Nanobody swaps against a Sphingobacterium sensor histidine kinase

A tyrosine on an exposed strand marked the site, and the starting nanobody's CDR3 loop gathered around its ring. The target was a sensor histidine kinase from Sphingobacterium, possibly a single domain of it. All structures and effects on binding here were computed, and none was tested experimentally. Numbering runs sequentially along each chain, without an antibody scheme.

Target sequence: MLDDSIQELRRVAHHMMPESLLRYGLKASLTDFCAAIPIADFHYFGNETRLSEKMEIMIYRCIHELVNNALKHAQPSHINVQLVQEENRISFTVQDDGIGFDQEQVTEGMGLQNVRQRVDAFQGKMNIYSSGQGTAVLVKMAIEQKLI

Starting nanobody: QVQLQESGGGLVAAGGSLRLSCAASGNFLSVITVGWYRQAPGKERELVASINLLVPKDYADSVKGRFTISRDNAKNTVYLAMASLKPEDTAVYYCAATRDWVNPFRPLRESEYNYWGQGTQVTVSS

Modelled complex:
């Protein structure tokens, strides 16, 4: 019987994507993620309608990468994460108060390039602001509008 | 689009308190930044306080410690709580908003607000 192997594959998949995302969506999963980080606050606004699995995974991975980049590189005292879900648009922000960078002098690191590629794959828009006051990454994208 | 309506103004004695409300209709959840402006007789309109989704809040120096801005998305409303009011706070107070993403590391310029209310009068008597 391959039951133990199937269970191990499911456990590996859950490590790559938290169980709370699969069961309860972005609000619950990001609440849990940010709660594990003492300097991170998470704010959610809007409806809680489930998005497609691909979109939820993409947003979760983007926010996870951005928060970890801030922790790793910015020496922040505070990280603010916000997600706004509207009927036909979703947007999120990740802002830290740490060490910023000069966007005109520095090429995006691999983490920001990965986030941009994921956002671009969903035809989203990404703006980055960075200065001595910290870094803010702002993303918005359309949710397919229902036509009945 | 977003439509804004201020309320809660009136006449109050110096040292008193008022709470202004900015009720929004339309697509309020897409509003990124809300600001309160005021215009006293014979003066230019000035920013009093602003709040956005990215926090922190911003206050004019003249109102720091006395005024508090807050946002209640469940009620589609932004509040300006005003305490320790002075005659110099007498003005028409305007609520303004934008849905545009702008640089969060500076206060928005007045021209960057796209939606404006009609104003509410606050008068502080000596």
């Amino acid at each position: 019987m391959l039951d133990d192997s199937i269970q191990e594959l499911r456990r590996v998949a859950h490590h790559m994507m938290p169980e709370s995302l699969l069961r309860y969506g972005l609000k619950a999963s990001l609440t849990d993620f940010c709660a594990a980080i003492p300097i991170a606050d998470f704010h959610y606004f809007g409806n809680e309608t489930r998005l497609s699995e691909k979109m939820e995974i993409m947003i979760y991975r983007c926010i996870h990468e951005l928060v970890n980049n801030a922790l790793k590189h910015a020496q922040p005292s505070h990280i603010n994460v916000q997600l706004v879900q509207e009927e036909n648009r979703i947007s999120f922000t990740v802002q830290d108060d740490g060490i910023g960078f000069d966007q005109e002098q520095v090429t995006e690191g691999m983490g920001l390039q990965n986030v941009r590629q994921r956002v671009d794959a969903f035809q989203g828009k990404m703006n980055i602001y960075s200065s001595g006051q910290g870094t803010a990454v702002l993303v918005k994208m359309a949710i397919e509008q229902k036509l009945i | 689009q977003v439509q804004l309506q201020e309320s809660g103004g009136g006449l109050v004695a110096a040292g008193g308190s008022l709470r202004l409300s900015c009720a929004a209709s339309g697509n309020f959840l897409s509003v990124i930044t809300v600001g309160w402006y005021r215009q006293a007789p014979g003066k230019e309109r000035e920013l009093v306080a602003s709040i956005n989704l990215l926090v922190p809040k911003d206050y004019a120096d003249s109102v720091k410690g006395r005024f508090t801005i807050s946002r209640d998305n469940a009620k589609n409303t932004v509040y300006l709580a005003m305490a320790s009011l002075k005659p110099e706070d007498t003005a028409v107070y305007y609520c303004a908003a934008t849905r545009d993403w702008v640089n969060p590391f500076r206060p928005l310029r007045e021209s960057e607000y796209n939606y404006w209310g009609q104003g509410t009068q606050v008068t502080v008597s000596s």

In the starting model, the binder's N103, P104 and F105 all touched that tyrosine, the target's Y129, while W101 lay against the target's S91, T93, L138 and K140. From CDR2, L53 met the target's F45 and L54 its Q82. From CDR1, N27 hydrogen-bonded to the target's E86. Each step made swaps in the baseline, the best binder up to that point, and was compared with it.

Step 1 was L53P + F105N, and the predicted hold on the target was looser. L53 had rested on the target's F45, and F105 had covered Y129, Q95 and the stretch from Q133 to A136. The variant could not be placed reliably. A small polar asparagine would cover less of that patch, and proline could strain CDR2, but the two effects could not be separated. The baseline stayed.

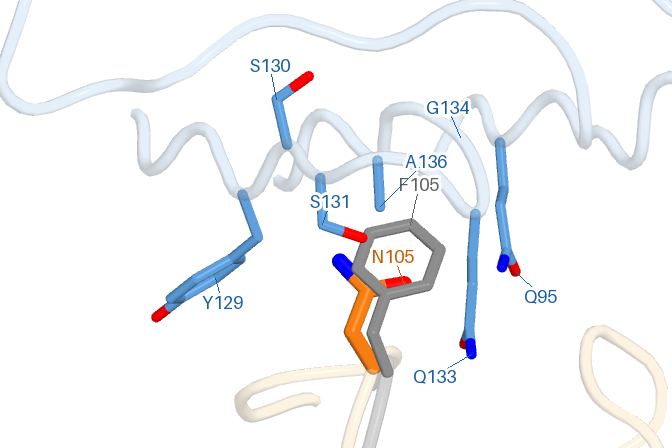
F105N beside the target's Q95, Y129 and A136, with the old side chain gray, the new one orange and target residues blue. These views use one predicted model apiece and draw its polar contacts as dashes; the discussion ignores those that don't recur across predictions.

Step 2 tried I32D + F105L, and binding was predicted to be better. Position 32 in CDR1 had no steady contact before or after. L105 kept most of the phenylalanine's patch, trading the target's Q133 for S130. W101 left the target's T93 and reached K125 and N127, P104 picked up L138, and the binder's R99 no longer sat close to the like-charged R89 of the target. L54 lost a backbone hydrogen bond to the target's N80. Leucine apparently supplied enough hydrophobic bulk, though neither swap could be credited alone. Both entered the baseline.

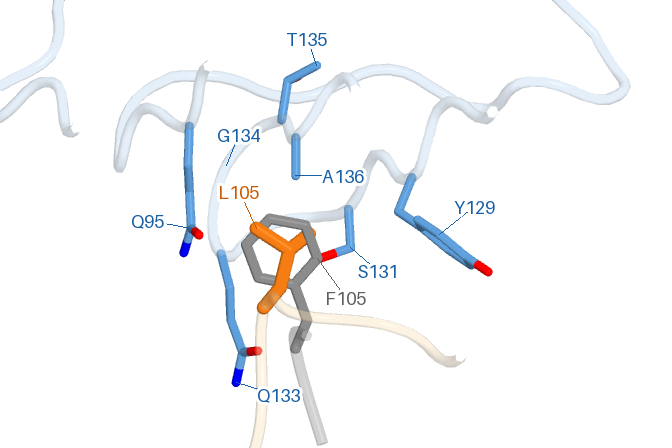
F105L among the target's Q95, Y129, G134, T135 and A136.

In step 3, N103P was strongly detrimental to predicted binding. N103 had leaned on the target's Y129, and with proline there the model found no dependable pose. Proline removes a backbone NH and restricts the chain, so a second one directly before P104 may have distorted the CDR3 tip. The swap was dropped.

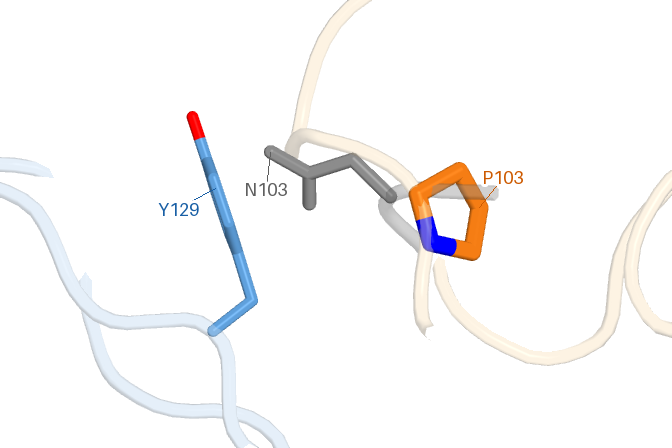
N103P next to the target's Y129.

The W101M variant of step 4 showed about the same predicted binding as the baseline. Methionine kept the tryptophan's contacts with the target's N127, L138 and K140, gave up K125 and V139, and added M126. Elsewhere, L29 reached the target's G46, and R99 formed a salt bridge with E86 but again came near R89. A flexible hydrophobic chain seemed able to stand in for the ring. With no clear gain, W101 stayed.

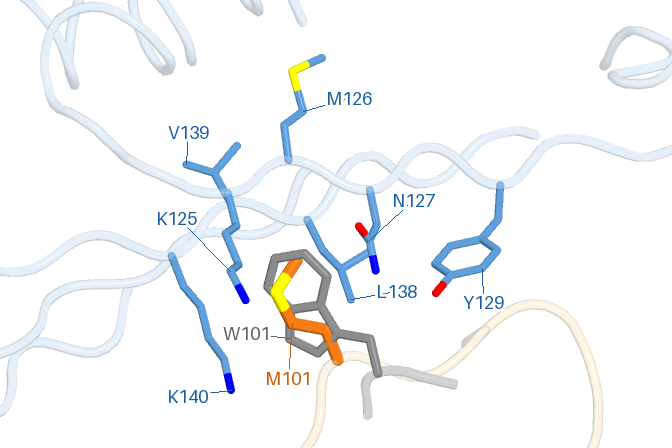
W101M against the target's K125, M126, N127, L138 and K140.

Step 5, L53I + L105I, was expected to bind much less tightly than the baseline. L53 had only grazed the target's E86, R89 and S91, whereas L105 had filled the patch between Y129 and A136. No trustworthy complex emerged. Isoleucine is as hydrophobic as leucine but branches next to the backbone, which suggested a problem of shape at one position or both. Neither swap was kept.

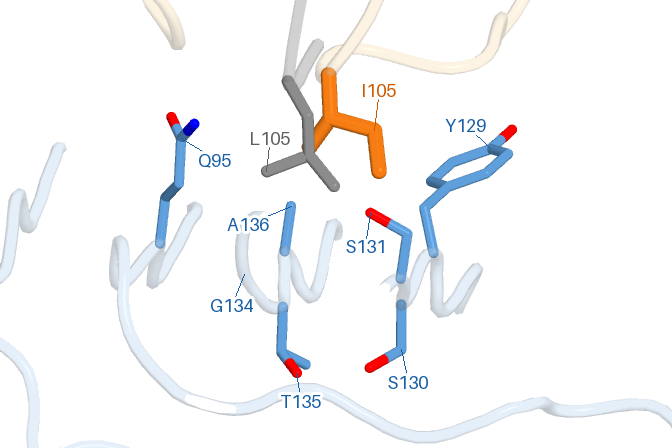
L105I near the target's Q95, Y129, S130 and A136.

Step 6 was W101I, and the modelled hold was far looser. The tryptophan had spanned the target's K125, N127 and L138 to K140, while the isoleucine variant had no settled position on the target. Since methionine had been tolerated, hydrophobicity alone was evidently insufficient. The position probably needed reach across two strands, which a short, branched side chain lacks. The baseline was unchanged.

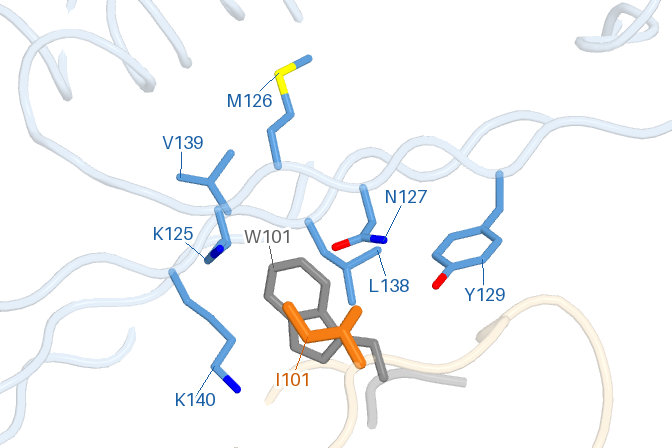
W101I facing the target's K125, N127, L138 and K140.

With V31A + L53R + P104A in step 7, binding was predicted to be much poorer. V31 and L53 had merely brushed the target around R89, but P104 had sat against Y129, A136 and L138. The model could not dock the variant convincingly. Losing proline's ring and its restraint on the loop was a plausible cause, though three simultaneous swaps left that unproven. All were discarded.

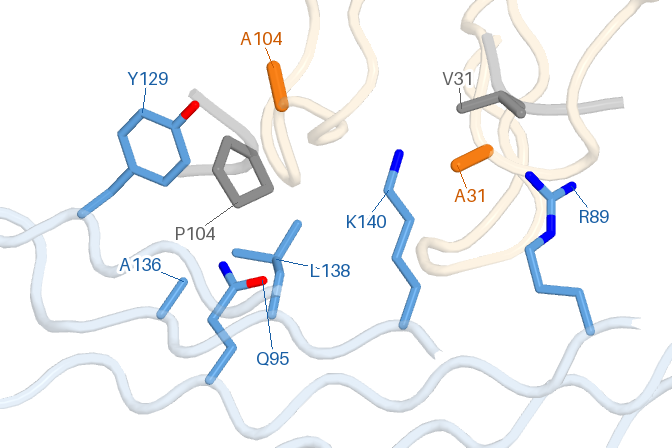
P104A and V31A, with the variant laid onto the earlier design's pose, near the target's R89, Y129, A136 and L138.

In step 8, L53G + L54S + N103K was very detrimental to computed binding. L53 had contributed little, L54 had lain on the target's V84 and E86, and N103 on Y129. Again no reliable pose was found. The swaps stripped two hydrophobic side chains from CDR2 and put a long, charged one at the CDR3 tip, and either change might have been responsible. The baseline stood.

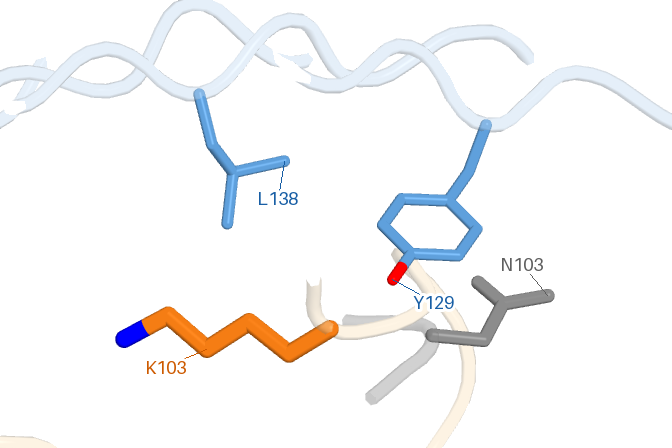
N103K, with the variant laid onto the earlier design's pose, beside the target's Y129 and L138.

The S30N + P104I variant of step 9 showed sharply reduced predicted binding. S30 had made no lasting contact, while P104 had touched the target's Y129, A136 and L138. The variant's placement was too uncertain to interpret. Both variants lacking P104 had now fared badly, consistent with proline shaping the loop, although each carried other swaps. Neither change was retained.

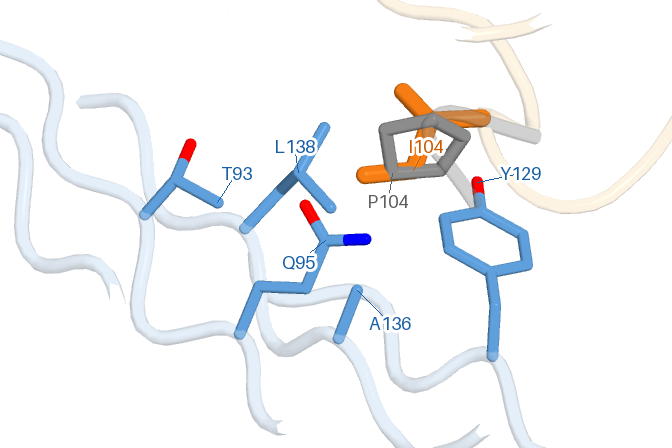
P104I near the target's Q95, Y129, A136 and L138.

Step 10, L53R alone, was expected to bind more tightly than the baseline. Where leucine had skimmed the surface, arginine lay against the target's F45 and V84. No salt bridge appeared, so the benefit probably came from its long chain and flat guanidinium group, which suit an exposed aromatic ring. L54 reached the target's H43, L29 reached G46, and N27 hydrogen-bonded to E86, while P104 lost L138 and L105 lost T135 and A136. R53 joined the baseline, which pointed to its companion swaps as the trouble in step 7.

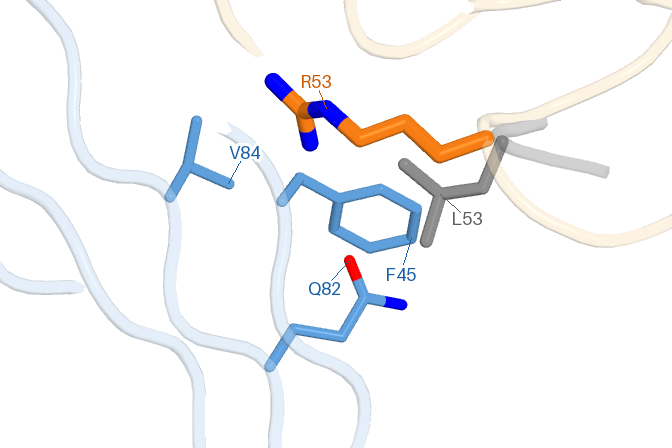
L53R, with the old binder laid onto the new pose, at the target's F45, Q82 and V84.

Step 11 was N27L + R53A + L54I, and the predicted hold was much looser. Leucine could not make N27's hydrogen bond to the target's E86. A53 left F45 and V84 and hardly reached N80 and Q95, while I54 moved from H43 and F45 to Q95 and A136. The whole binder shifted: its F28 and S30 took over the target's F45, and its D100 lost salt bridges to R89 and K140. The new contacts apparently did not make up for the old, and the swaps were rejected.

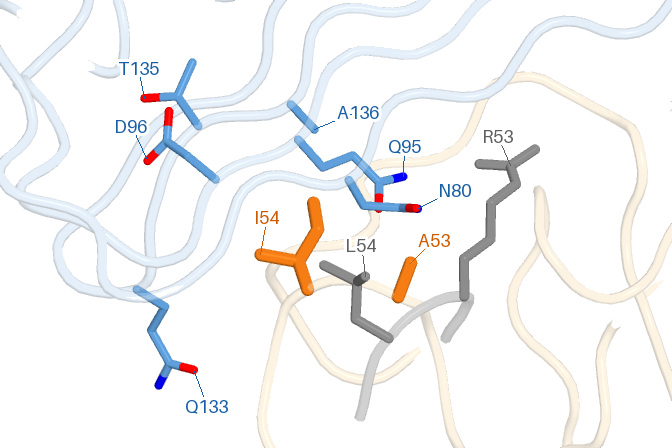
L54I and R53A, with the old binder laid onto the new pose, near the target's N80, Q95 and A136.

With S30Y in step 12, predicted binding was comparable. Serine had been at the fringe of the target's E86 and R89, and tyrosine settled against E86. R99 gained a salt bridge to E86 and contact with R89, but N27 lost its hydrogen bond to E86. This looked like an even exchange of partners around one glutamate, and S30 stayed.

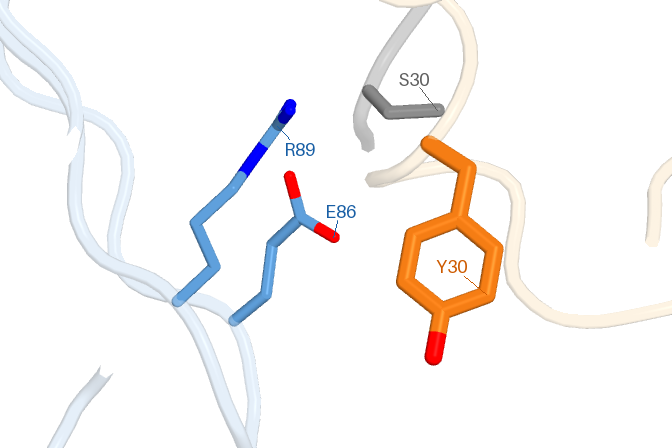
S30Y beside the target's E86 and R89.

In step 13, L54R was strongly detrimental to predicted binding. Leucine had touched the target's H43 and F45, and arginine kept only F45. L29 also lost the target's G46, and D100 its salt bridge to R89. A second positive charge beside R53 may have been hard to accommodate where a compact hydrophobic group had fitted, though these modest losses did not fully explain so large a drop. L54 remained.

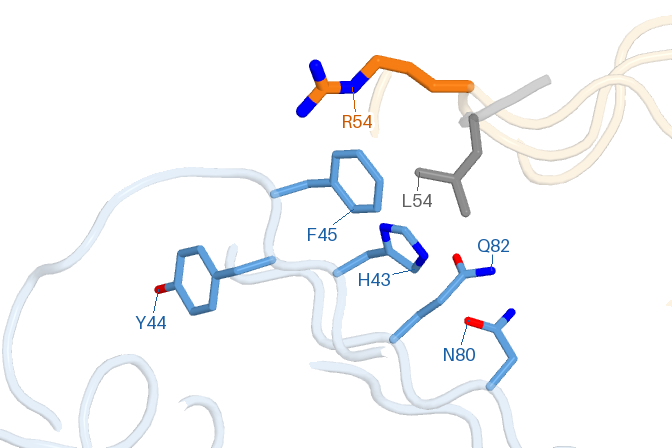
L54R near the target's H43, F45 and Q82.

Step 14 returned to W101M, and this time the variant showed improved predicted binding. In this baseline, tryptophan touched only the target's L138. Methionine reached K125, M126, N127, L138 and K140, and formed backbone hydrogen bonds to N127 and Y129. L29 gained the target's F45 and V84, and P104 regained L138. The slimmer chain may have let CDR3 lie closer to the strand. A swap that had been neutral before R53 arrived was now carried forward.

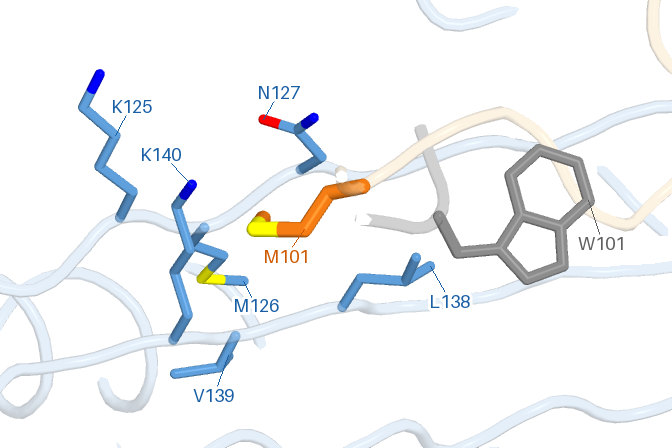
W101M, with the old binder laid onto the new pose, along the target's K125, N127, L138 and K140.

Step 15, V31I + R99S + L105F, was expected to bind more tightly than the baseline. Position 31 stayed without a steady contact. R99 had been close to the target's R89, and serine removed that likely repulsion while making a backbone hydrogen bond to K140. F105 covered nearly the same patch as leucine, minus S130, and added a backbone hydrogen bond to the target's Q133. P104 lost L138. Charge relief and aromatic packing could both have helped, but neither was isolated. All three swaps entered the baseline.

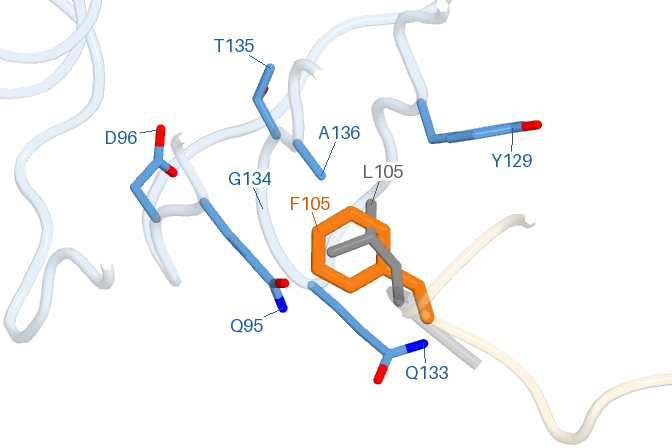
L105F among the target's Q95, Y129, Q133 and A136.

Step 16 was R53L + V55P + M101W, and the computed hold was far looser. L53 touched the target's Q82 in place of F45 and V84, and position 55 made no steady contact either way. W101 kept the target's L138 to K140 but lost K125, N127 and both backbone hydrogen bonds. L29 lost the target's G46, L54 lost F45, and F105 lost its bond to Q133. Undoing two individually favorable swaps plausibly explained this, with the proline's share unknown. The baseline was kept.

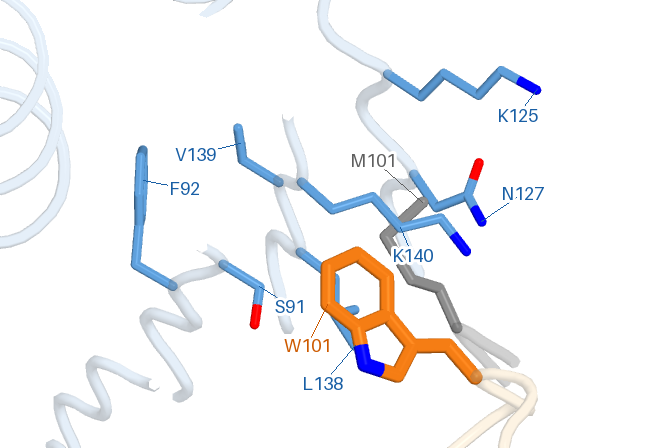
M101W by the target's K125, N127, L138 and K140.

The best design was therefore that of step 15, predicted to bind far better than the start and with a well-defined modelled interface. It carried V31I + I32D + L53R + R99S + W101M, with position 105 back at phenylalanine.

Final nanobody: QVQLQESGGGLVAAGGSLRLSCAASGNFLSIDTVGWYRQAPGKERELVASINRLVPKDYADSVKGRFTISRDNAKNTVYLAMASLKPEDTAVYYCAATSDMVNPFRPLRESEYNYWGQGTQVTVSS

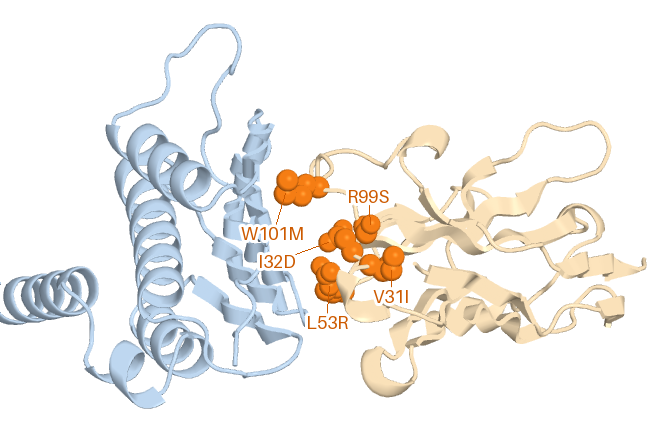
The final complex, with the target pale blue, the binder pale orange and side chains that differ from the start as orange spheres.

The predictions favored a binder that held two patches. Around the target's Y129, CDR3 did best with a long, flexible methionine at 101, its backbone bonded to the target's strand, followed by N103, P104 and a bulky hydrophobic residue, phenylalanine or leucine, at 105. Around the target's F45, they favored a long arginine at 53 reaching V84 and a leucine at 54 reaching H43, supported by L29 and by the hydrogen bond from N27 to the target's E86. A small neutral residue at 99, near the target's R89 and K140, belonged to the best combination, while positions 30 to 32 offered little direct contact.

The predictions argued most clearly against isoleucine at 101, proline at 103 and arginine at 54, each tested alone. Replacing P104, putting asparagine or isoleucine at 105, and shrinking the CDR2 side chains also looked unfavorable, but only in combination with other swaps.